Researcher: The target is an Arm DNA-binding domain-containing protein from Bacteroides, possibly just one domain of it: MISSVQCNFANKKELIMNELKVTFYLKKNEERADGTMPILGRIRIGKSMVQFSTKVYTIPSLWDVKSGRAVGKSKPAAATNKELDRISLDIHSACKD

The starting binder is an antibody Fv, numbered sequentially along each chain: VH: QVQLQQSGAELVRPGTSVKISCKASGYTFTSYYIGWVKQRPGHGLEWIGDIHVASGYTNYNEKFKGKATLTADTSSSTAYMQLSSLTSEDSAVYFCATAINGRNYWGQGTTLTVSS VL: DIQMTQSSSSFSVSLGDRTTITCKASEDVGPFVAWFQQKPGNAPRLLISGASTLQTGVPSRFSGSGSGKDYTLSITSLQTEDVATYYCQQVAQLPLTFGGGTKLEIK

Modelled complex:
């Protein structure tokens, strides 16, 4: 639904009073035909929460659930983490003005 | 008993369009992607694209943008691929495929022959 | 695009022998490699995912290995039903790409 994430799901008082959290996780029941799985993002501000597609795909063996990041030093792992870091930075910028 | 049943062979003329179907059964259709692959003799396998059938979200190989259009009908659990402006280069076997819980399933293939 | 190169287009192998099929990626694809078997008239069959994970129902004489750019499919004790064409595939980035295939034949 959201191609560019906006923080209008939370009012300004919620943004001021609450920590913004961005986390990432695998949606295993939306496996692609090649066996890769989409990474979804979750934005939480207090009680308000929205989910969105990152358009990034990975496999469970490359994914660390606790960190919400790809593991290892391979080029695909680095590329995944670079994109997730970029998305997180964009969201923090958008929500602070 | 996951099954992908594709529509039958097609013999068509250049410049026309064709729509190949891929009917899914034995699993929750709306939870997974359907991918499409082209196979020409002597050219191996080419990935065309995929579709998330519940949302209609698609990814295309750039080579097939403008040639292939992927759609899905959730009410009939059927994915479709339309190929437009057909040429002899489009003559191939086309497969649909999905992955479910780490297992990979393919349709039987649909042979398309484009002949003048 | 990432190219997947299978250096041999065909092998002739004796029944019961070990054979190894190789696949080289044009860049590091990590564990994002699959191996398929295809017999004439049939759809491809997934044998190995994640470079080394054997699929359910695939005989244990098949195995996969590799990292970085270099990947192998091994078949120990070759059987008559293993006569087929074998393809590698990278799934690390779009577009997904296959190797050109390696046909196994019996001497």
């Amino acid at each position: 639904m959201i191609s560019s994430v906006q923080c209008n799901f939370a009012n300004k008082k919620e943004l001021i009073m609450n920590e913004l959290k961005v986390t990432f996780y695998l949606k295993k029941n939306e496996e692609r035909a090649d066996g890769t799985m989409p990474i979804l993002g979750r934005i939480r501000i207090g009680k308000s929460m929205v989910q969105f597609s990152t358009k990034v795909y990975t496999i469970p063996s490359l994914w660390d659930v606790k960190s919400g990041r790809a593991v290892g030093k391979s080029k695909p792992a680095a590329a995944t983490n670079k994109e997730l870091d970029r998305i997180s930075l964009d969201i923090h910028s958008a929500c602070k003005d | 008993q996951v099954q992908l049943q594709q529509s039958g062979a097609e013999l068509v003329r250049p410049g026309t369009s064709v729509k190949i179907s891929c009917k899914a059964s034995g699993y929750t259709f709306t939870s997974y992607y359907i991918g499409w692959v082209k196979q020409r003799p002597g050219h191996g396998l080419e990935w065309i694209g995929d579709i998330h059938v519940a949302s209609g979200y698609t990814n295309y190989n750039e080579k097939f943008k403008g040639k292939a259009t992927l759609t899905a009908d959730t009410s009939s659990s059927t994915a479709y691929m339309q190929l437009s402006s057909l040429t002899s280069e489009d003559s191939a076997v086309y497969f649909c495929a999905t992955a479910i819980n780490g297992r990979n399933y393919w349709g039987q293939g649909t042979t398309l022959t484009v002949s003048s | 695009d990432i190219q997947m190169t299978q250096s041999s287009s065909s092998f002739s192998v004796s029944l019961g022998d070990r054979t190894t099929i190789t696949c080289k990626a044009s860049e590091d694809v990590g564990p994002f490699v699959a191996w398929f078997q295809q017999k004439p008239g049939n759809a491809p069959r997934l044998l190995i995912s994640g470079a080394s994970t054997l699929q359910t129902g695939v005989p244990s004489r098949f195995s996969g290995s590799g990292s970085g750019k270099d990947y192998t499919l091994s078949i120990t004790s070759l059987q008559t039903e293993d006569v087929a064409t074998y393809y590698c595939q990278q799934v690390a980035q779009l577009p997904l790409t296959f190797g050109g295939g390696t046909k196994l034949e019996i001497k």

Where does it sit?

Modeller: Mainly on the target's charged loop from N29 to T36, where E30, E31 and D34 surround R32. It also covers target Y57, a nonpolar patch of I59, L62 and P76, and nearby S74 and K75. All structures and binding effects here are computed, and only experiments could confirm them.

Researcher: What does the first step, VL V91→T in CDR-L3, do?

Modeller: The variant is predicted to bind more weakly. VL V91 rests against target D34 and T36. Threonine has a similar shape with a hydroxyl replacing a methyl, but this variant has no reliable pose, so the cause stays open. The starting design remains the incumbent, the best so far.

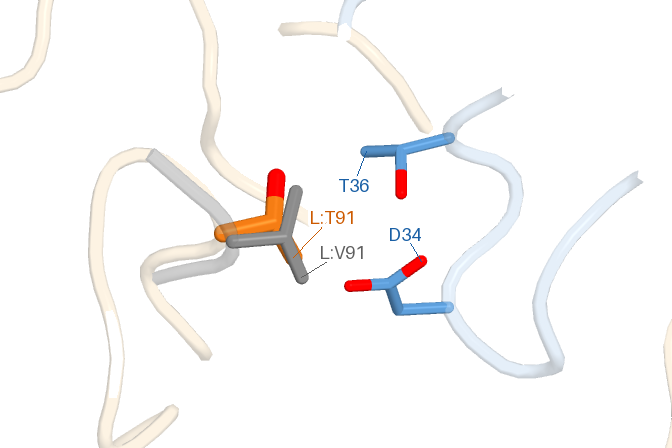
VL V91→T beside target D34 and T36, with the old side chain gray, the new one orange and target residues blue. The close-ups each come from a single predicted structure, whose polar contacts are dashed; a bond that most other predictions lack is treated as absent in the text.

Researcher: And VH H52→L, in CDR-H2?

Modeller: It too is predicted to bind more weakly, so histidine stays. VH H52 lies against target E30 and hydrogen-bonds to it. Leucine's side chain cannot make that bond, but the pose is too uncertain to blame that loss.

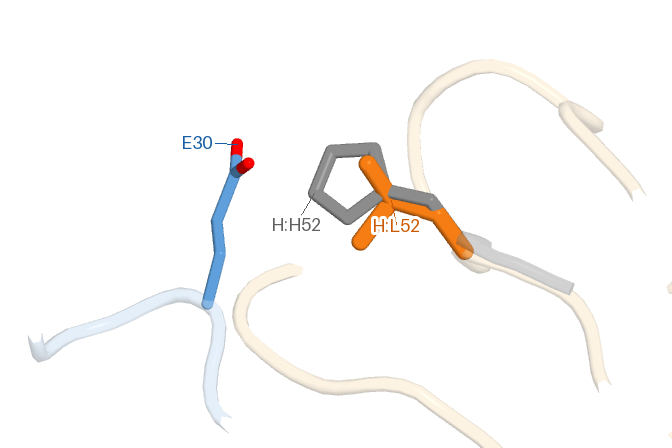
VH H52→L beside target E30.

Researcher: What about VL F32→L, in CDR-L1?

Modeller: This design is predicted to bind more tightly and becomes the incumbent. Leucine keeps phenylalanine's contacts with target I59, L62 and P76, giving up T58. Elsewhere, VH N59 gains a hydrogen bond to target Y57, while target E31 loses its packing with VH Y32 and its backbone bond to VH Y33. A smaller nonpolar side chain may let the Fv settle differently while still covering the patch.

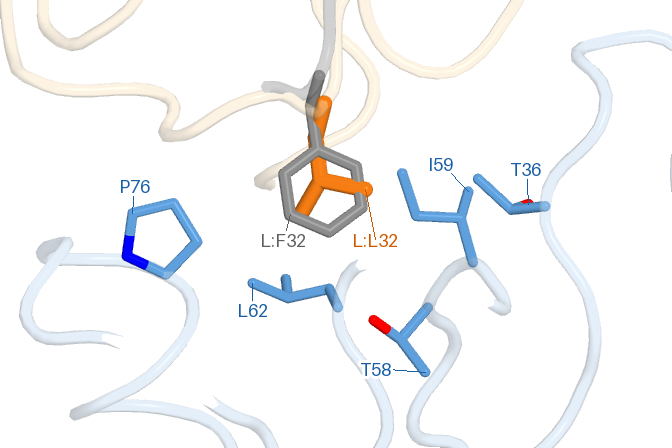
VL F32→L among target T36, T58, I59, L62 and P76.

Researcher: How does VH I100→K, in CDR-H3, fare?

Modeller: Tighter binding is predicted, and the swap is kept. Isoleucine only grazes target E31, and lysine only grazes N29 and E31, while framework residue VL F36 gains contact with target D34. Positive charge plausibly suits this acidic loop, though lysine forms no salt bridge.

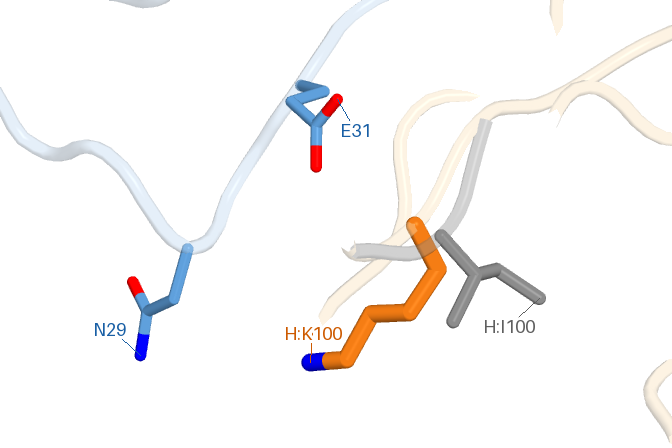
VH I100→K near target N29 and E31.

Researcher: And VL L32→P, back in CDR-L1?

Modeller: That variant is predicted to bind far more weakly, so leucine stays. Proline reaches target I59 but not L62 or P76. VL F36 and L46 leave target D34 and VH Y33 leaves target P38, although VH A99 gains target A33 and VL L96 gains D34. Proline is probably too short for the patch, and may distort the CDR.

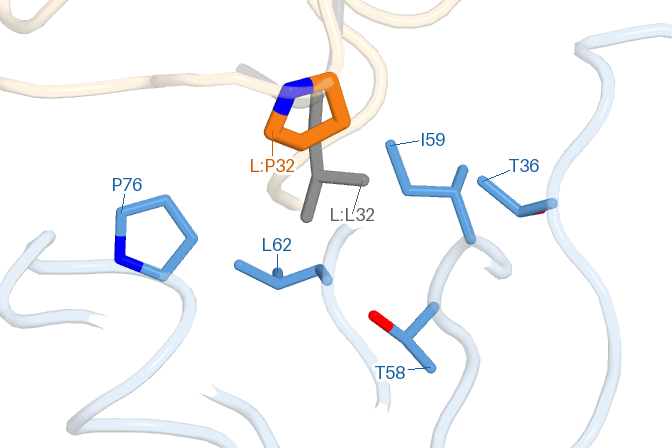
VL L32→P among target T36, T58, I59, L62 and P76.

Researcher: What comes of VH N101→D, in CDR-H3?

Modeller: Predicted binding is about the same, and the incumbent stands. Both residues hydrogen-bond to target E31 through their backbone, which may explain the tolerance. Aspartate puts a like charge near that glutamate, with no evident net cost.

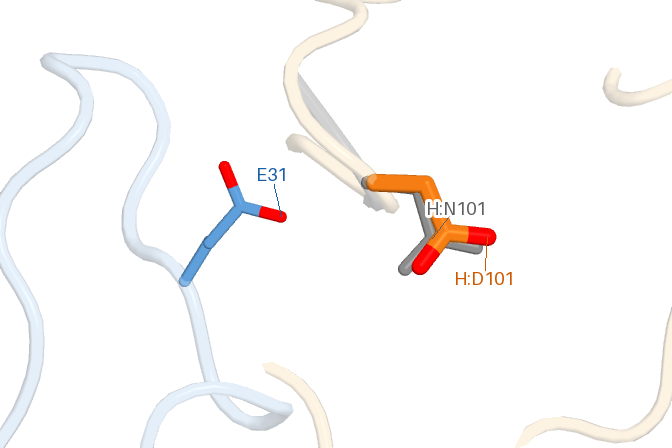
VH N101→D beside target E31.

Researcher: And VH H52→D?

Modeller: With aspartate the Fv is predicted to bind far more weakly, and the swap is dropped. The hydrogen bond and packing with target E30 give way to two negative charges close together, which likely repel. VH Y33 also loses target P38, and VL F36 and L46 lose target D34.

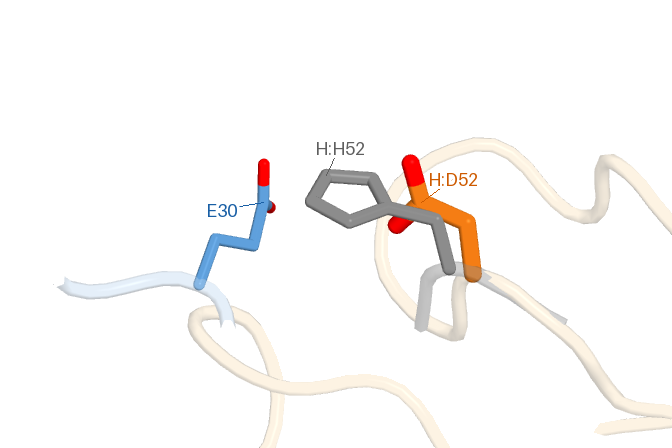
VH H52→D beside target E30.

Researcher: What about VH Y33→H in CDR-H1, together with VL G50→R in CDR-L2?

Modeller: The pair is predicted to bind far more weakly, so neither is kept. VH Y33 lies against target E30, R32, P38 and Y57. Histidine retains E30, R32 and the hydrogen bond to Y57 and adds contacts with E31, but loses the packing against P38 and Y57. VL R50 presses on target I59, which glycine only brushed. Among other shifts, the VH N59 bond to target Y57 disappears. Losing tyrosine's broad ring could matter, but either swap may be responsible.

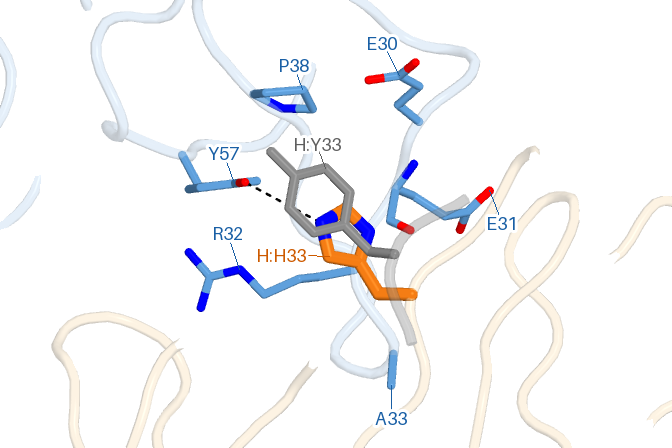
VH Y33→H among target E30, E31, R32, A33, P38 and Y57.

Researcher: How about VH A99→Y, in CDR-H3?

Modeller: Weaker binding is predicted, so alanine stays. It touches target E31, whereas tyrosine also reaches A33, D34 and G35, and VL gains some packing too. However, VH Y33 loses target E30 and P38, and VH H52 loses its bond to E30. The bulky ring seems to gain contacts at its neighbours' expense.

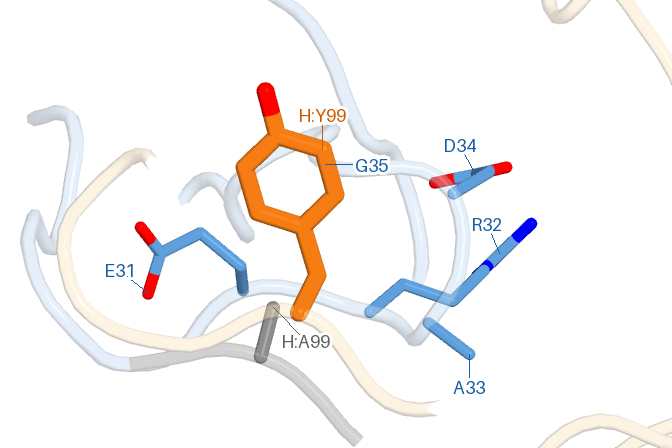
VH A99→Y along target E31, R32, A33, D34 and G35.

Researcher: And VH S31→K in CDR-H1, with VL V29→F in CDR-L1?

Modeller: This variant is predicted to bind far more weakly and is set aside. In the incumbent, VH S31 hydrogen-bonds to target E30 and VL V29 skims target P76. Both replacements are larger, but without a dependable pose or separate swaps, the loss cannot be assigned.

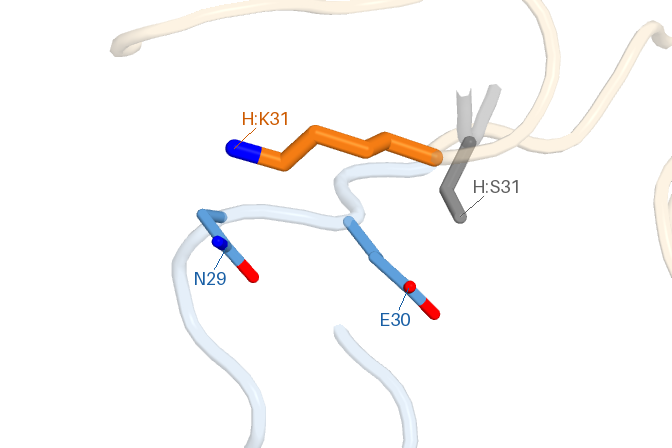
VH S31→K laid onto the earlier design's pose, beside target N29 and E30.

Researcher: What happens with VH N104→S in CDR-H3 plus VL Q55→K in CDR-L2?

Modeller: The result is predicted to bind more tightly, and both swaps carry forward. VH N104 hydrogen-bonds to the backbone of target A33, which serine hardly reaches. VL Q55 has no consistent target contact, while lysine just reaches target E31. Added positive charge near the acidic loop may help, but these light contacts don't explain the gain, and neither swap can be credited alone.

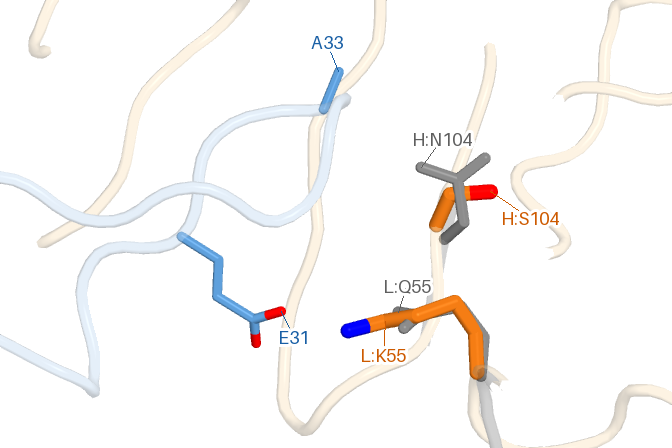
VH N104→S and VL Q55→K near target E31 and A33.

Researcher: And VL L96→N, in CDR-L3?

Modeller: Predicted binding hardly moves, so the incumbent holds. Either side chain merely brushes target R32 and D34. A salt bridge appears between VL K55 and target E31, without a clear overall benefit.

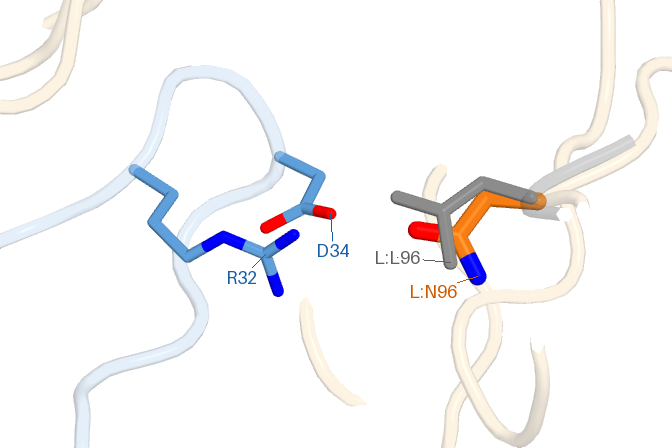
VL L96→N near target R32 and D34.

Researcher: What about VH H52→L combined with VL L94→E, in CDR-L3?

Modeller: The pair is predicted to bind about as tightly as the incumbent and is not adopted. VH L52 still lies against target E30, without the hydrogen bond. VL E94 lightly touches target R32 and Y57, where leucine had no lasting contact.

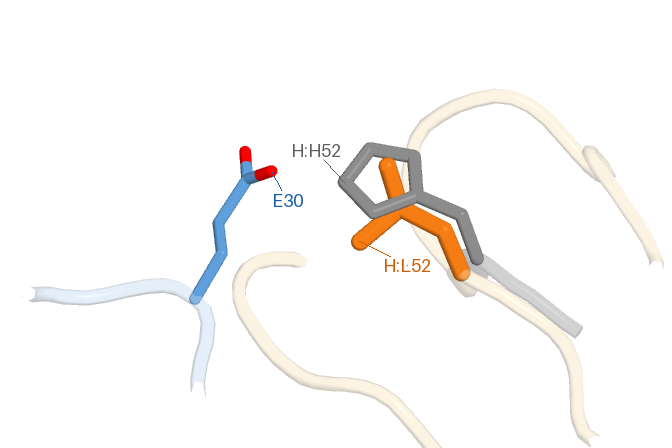
VH H52→L beside target E30.

Researcher: How does VH N101→D do on this incumbent?

Modeller: Again predicted binding is essentially unchanged, and asparagine stays. The backbone bond to target E31 persists, and VL K55 gains a salt bridge to that same glutamate.

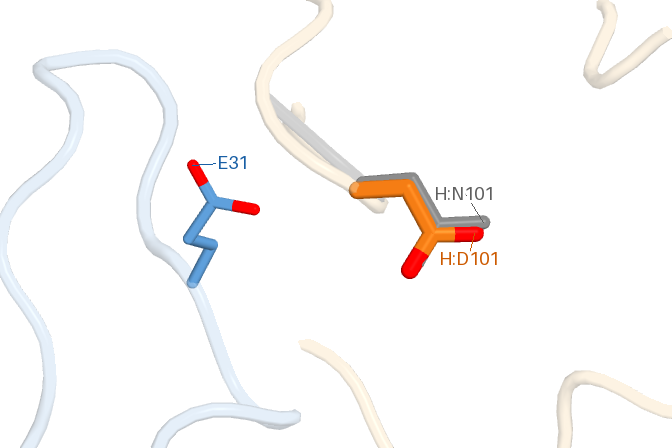
VH N101→D next to target E31.

Researcher: And VH H52→L alone on this incumbent?

Modeller: It is predicted to bind about equally well, so histidine remains. Leucine keeps the packing against target E30 and loses the hydrogen bond. The same swap weakened predicted binding in the starting design, so its cost apparently depends on the surrounding interface.

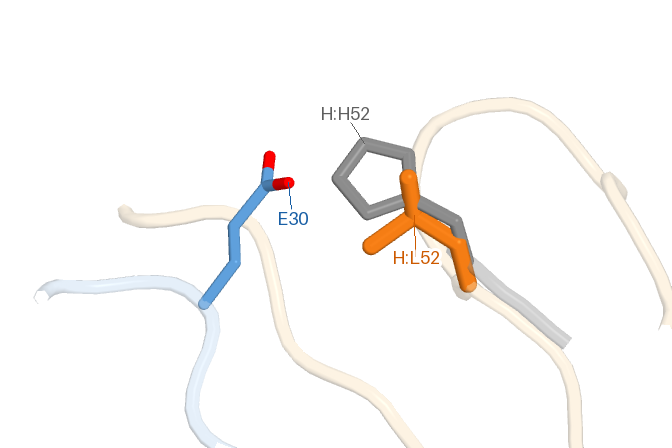
VH H52→L next to target E30.

Researcher: Which design comes out best overall?

Modeller: The one carrying VH I100→K and N104→S with VL F32→L and Q55→K. It has a confidently modelled interface and is predicted to bind far more tightly than the start: VH: QVQLQQSGAELVRPGTSVKISCKASGYTFTSYYIGWVKQRPGHGLEWIGDIHVASGYTNYNEKFKGKATLTADTSSSTAYMQLSSLTSEDSAVYFCATAKNGRSYWGQGTTLTVSS VL: DIQMTQSSSSFSVSLGDRTTITCKASEDVGPLVAWFQQKPGNAPRLLISGASTLKTGVPSRFSGSGSGKDYTLSITSLQTEDVATYYCQQVAQLPLTFGGGTKLEIK

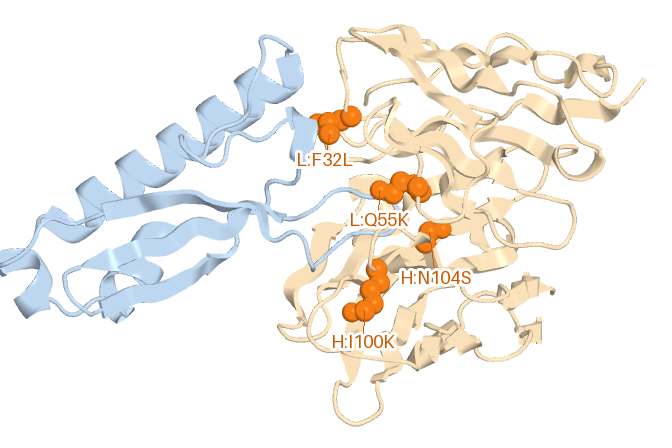
The whole final complex, with the target pale blue, the binder pale orange and side chains that differ from the start as orange spheres.

Researcher: So what does this target want from a binder?

Modeller: At the charged loop, the predictions favor a broad aromatic at VH Y33, spanning target E30, R32, P38 and Y57, and an acid at VH D50 pairing with target R32. The backbones of VH N101 and G102 hold target E31, and VH N59 bonds to target Y57. Nonpolar VL F36, L46 and V91 meet target D34. VH 52 suits histidine, or leucine in the improved setting, and VH 99 does better small. Lysines at the loop's edge accompany gains, though only VH K100 is isolated.

On the other side, they favor leucine at VL 32 against target I59 and L62, with VL A92 on target P76, an acid at VL E27 pairing with target K75, and VL D28 and G30 holding the target's S74–K75 stretch.

They disfavor an acid at VH 52, proline at VL 32, tyrosine at VH 99 and, at least in the starting design, threonine at VL 91. VH Y33→H with VL G50→R, and VH S31→K with VL V29→F, are disfavored as pairs.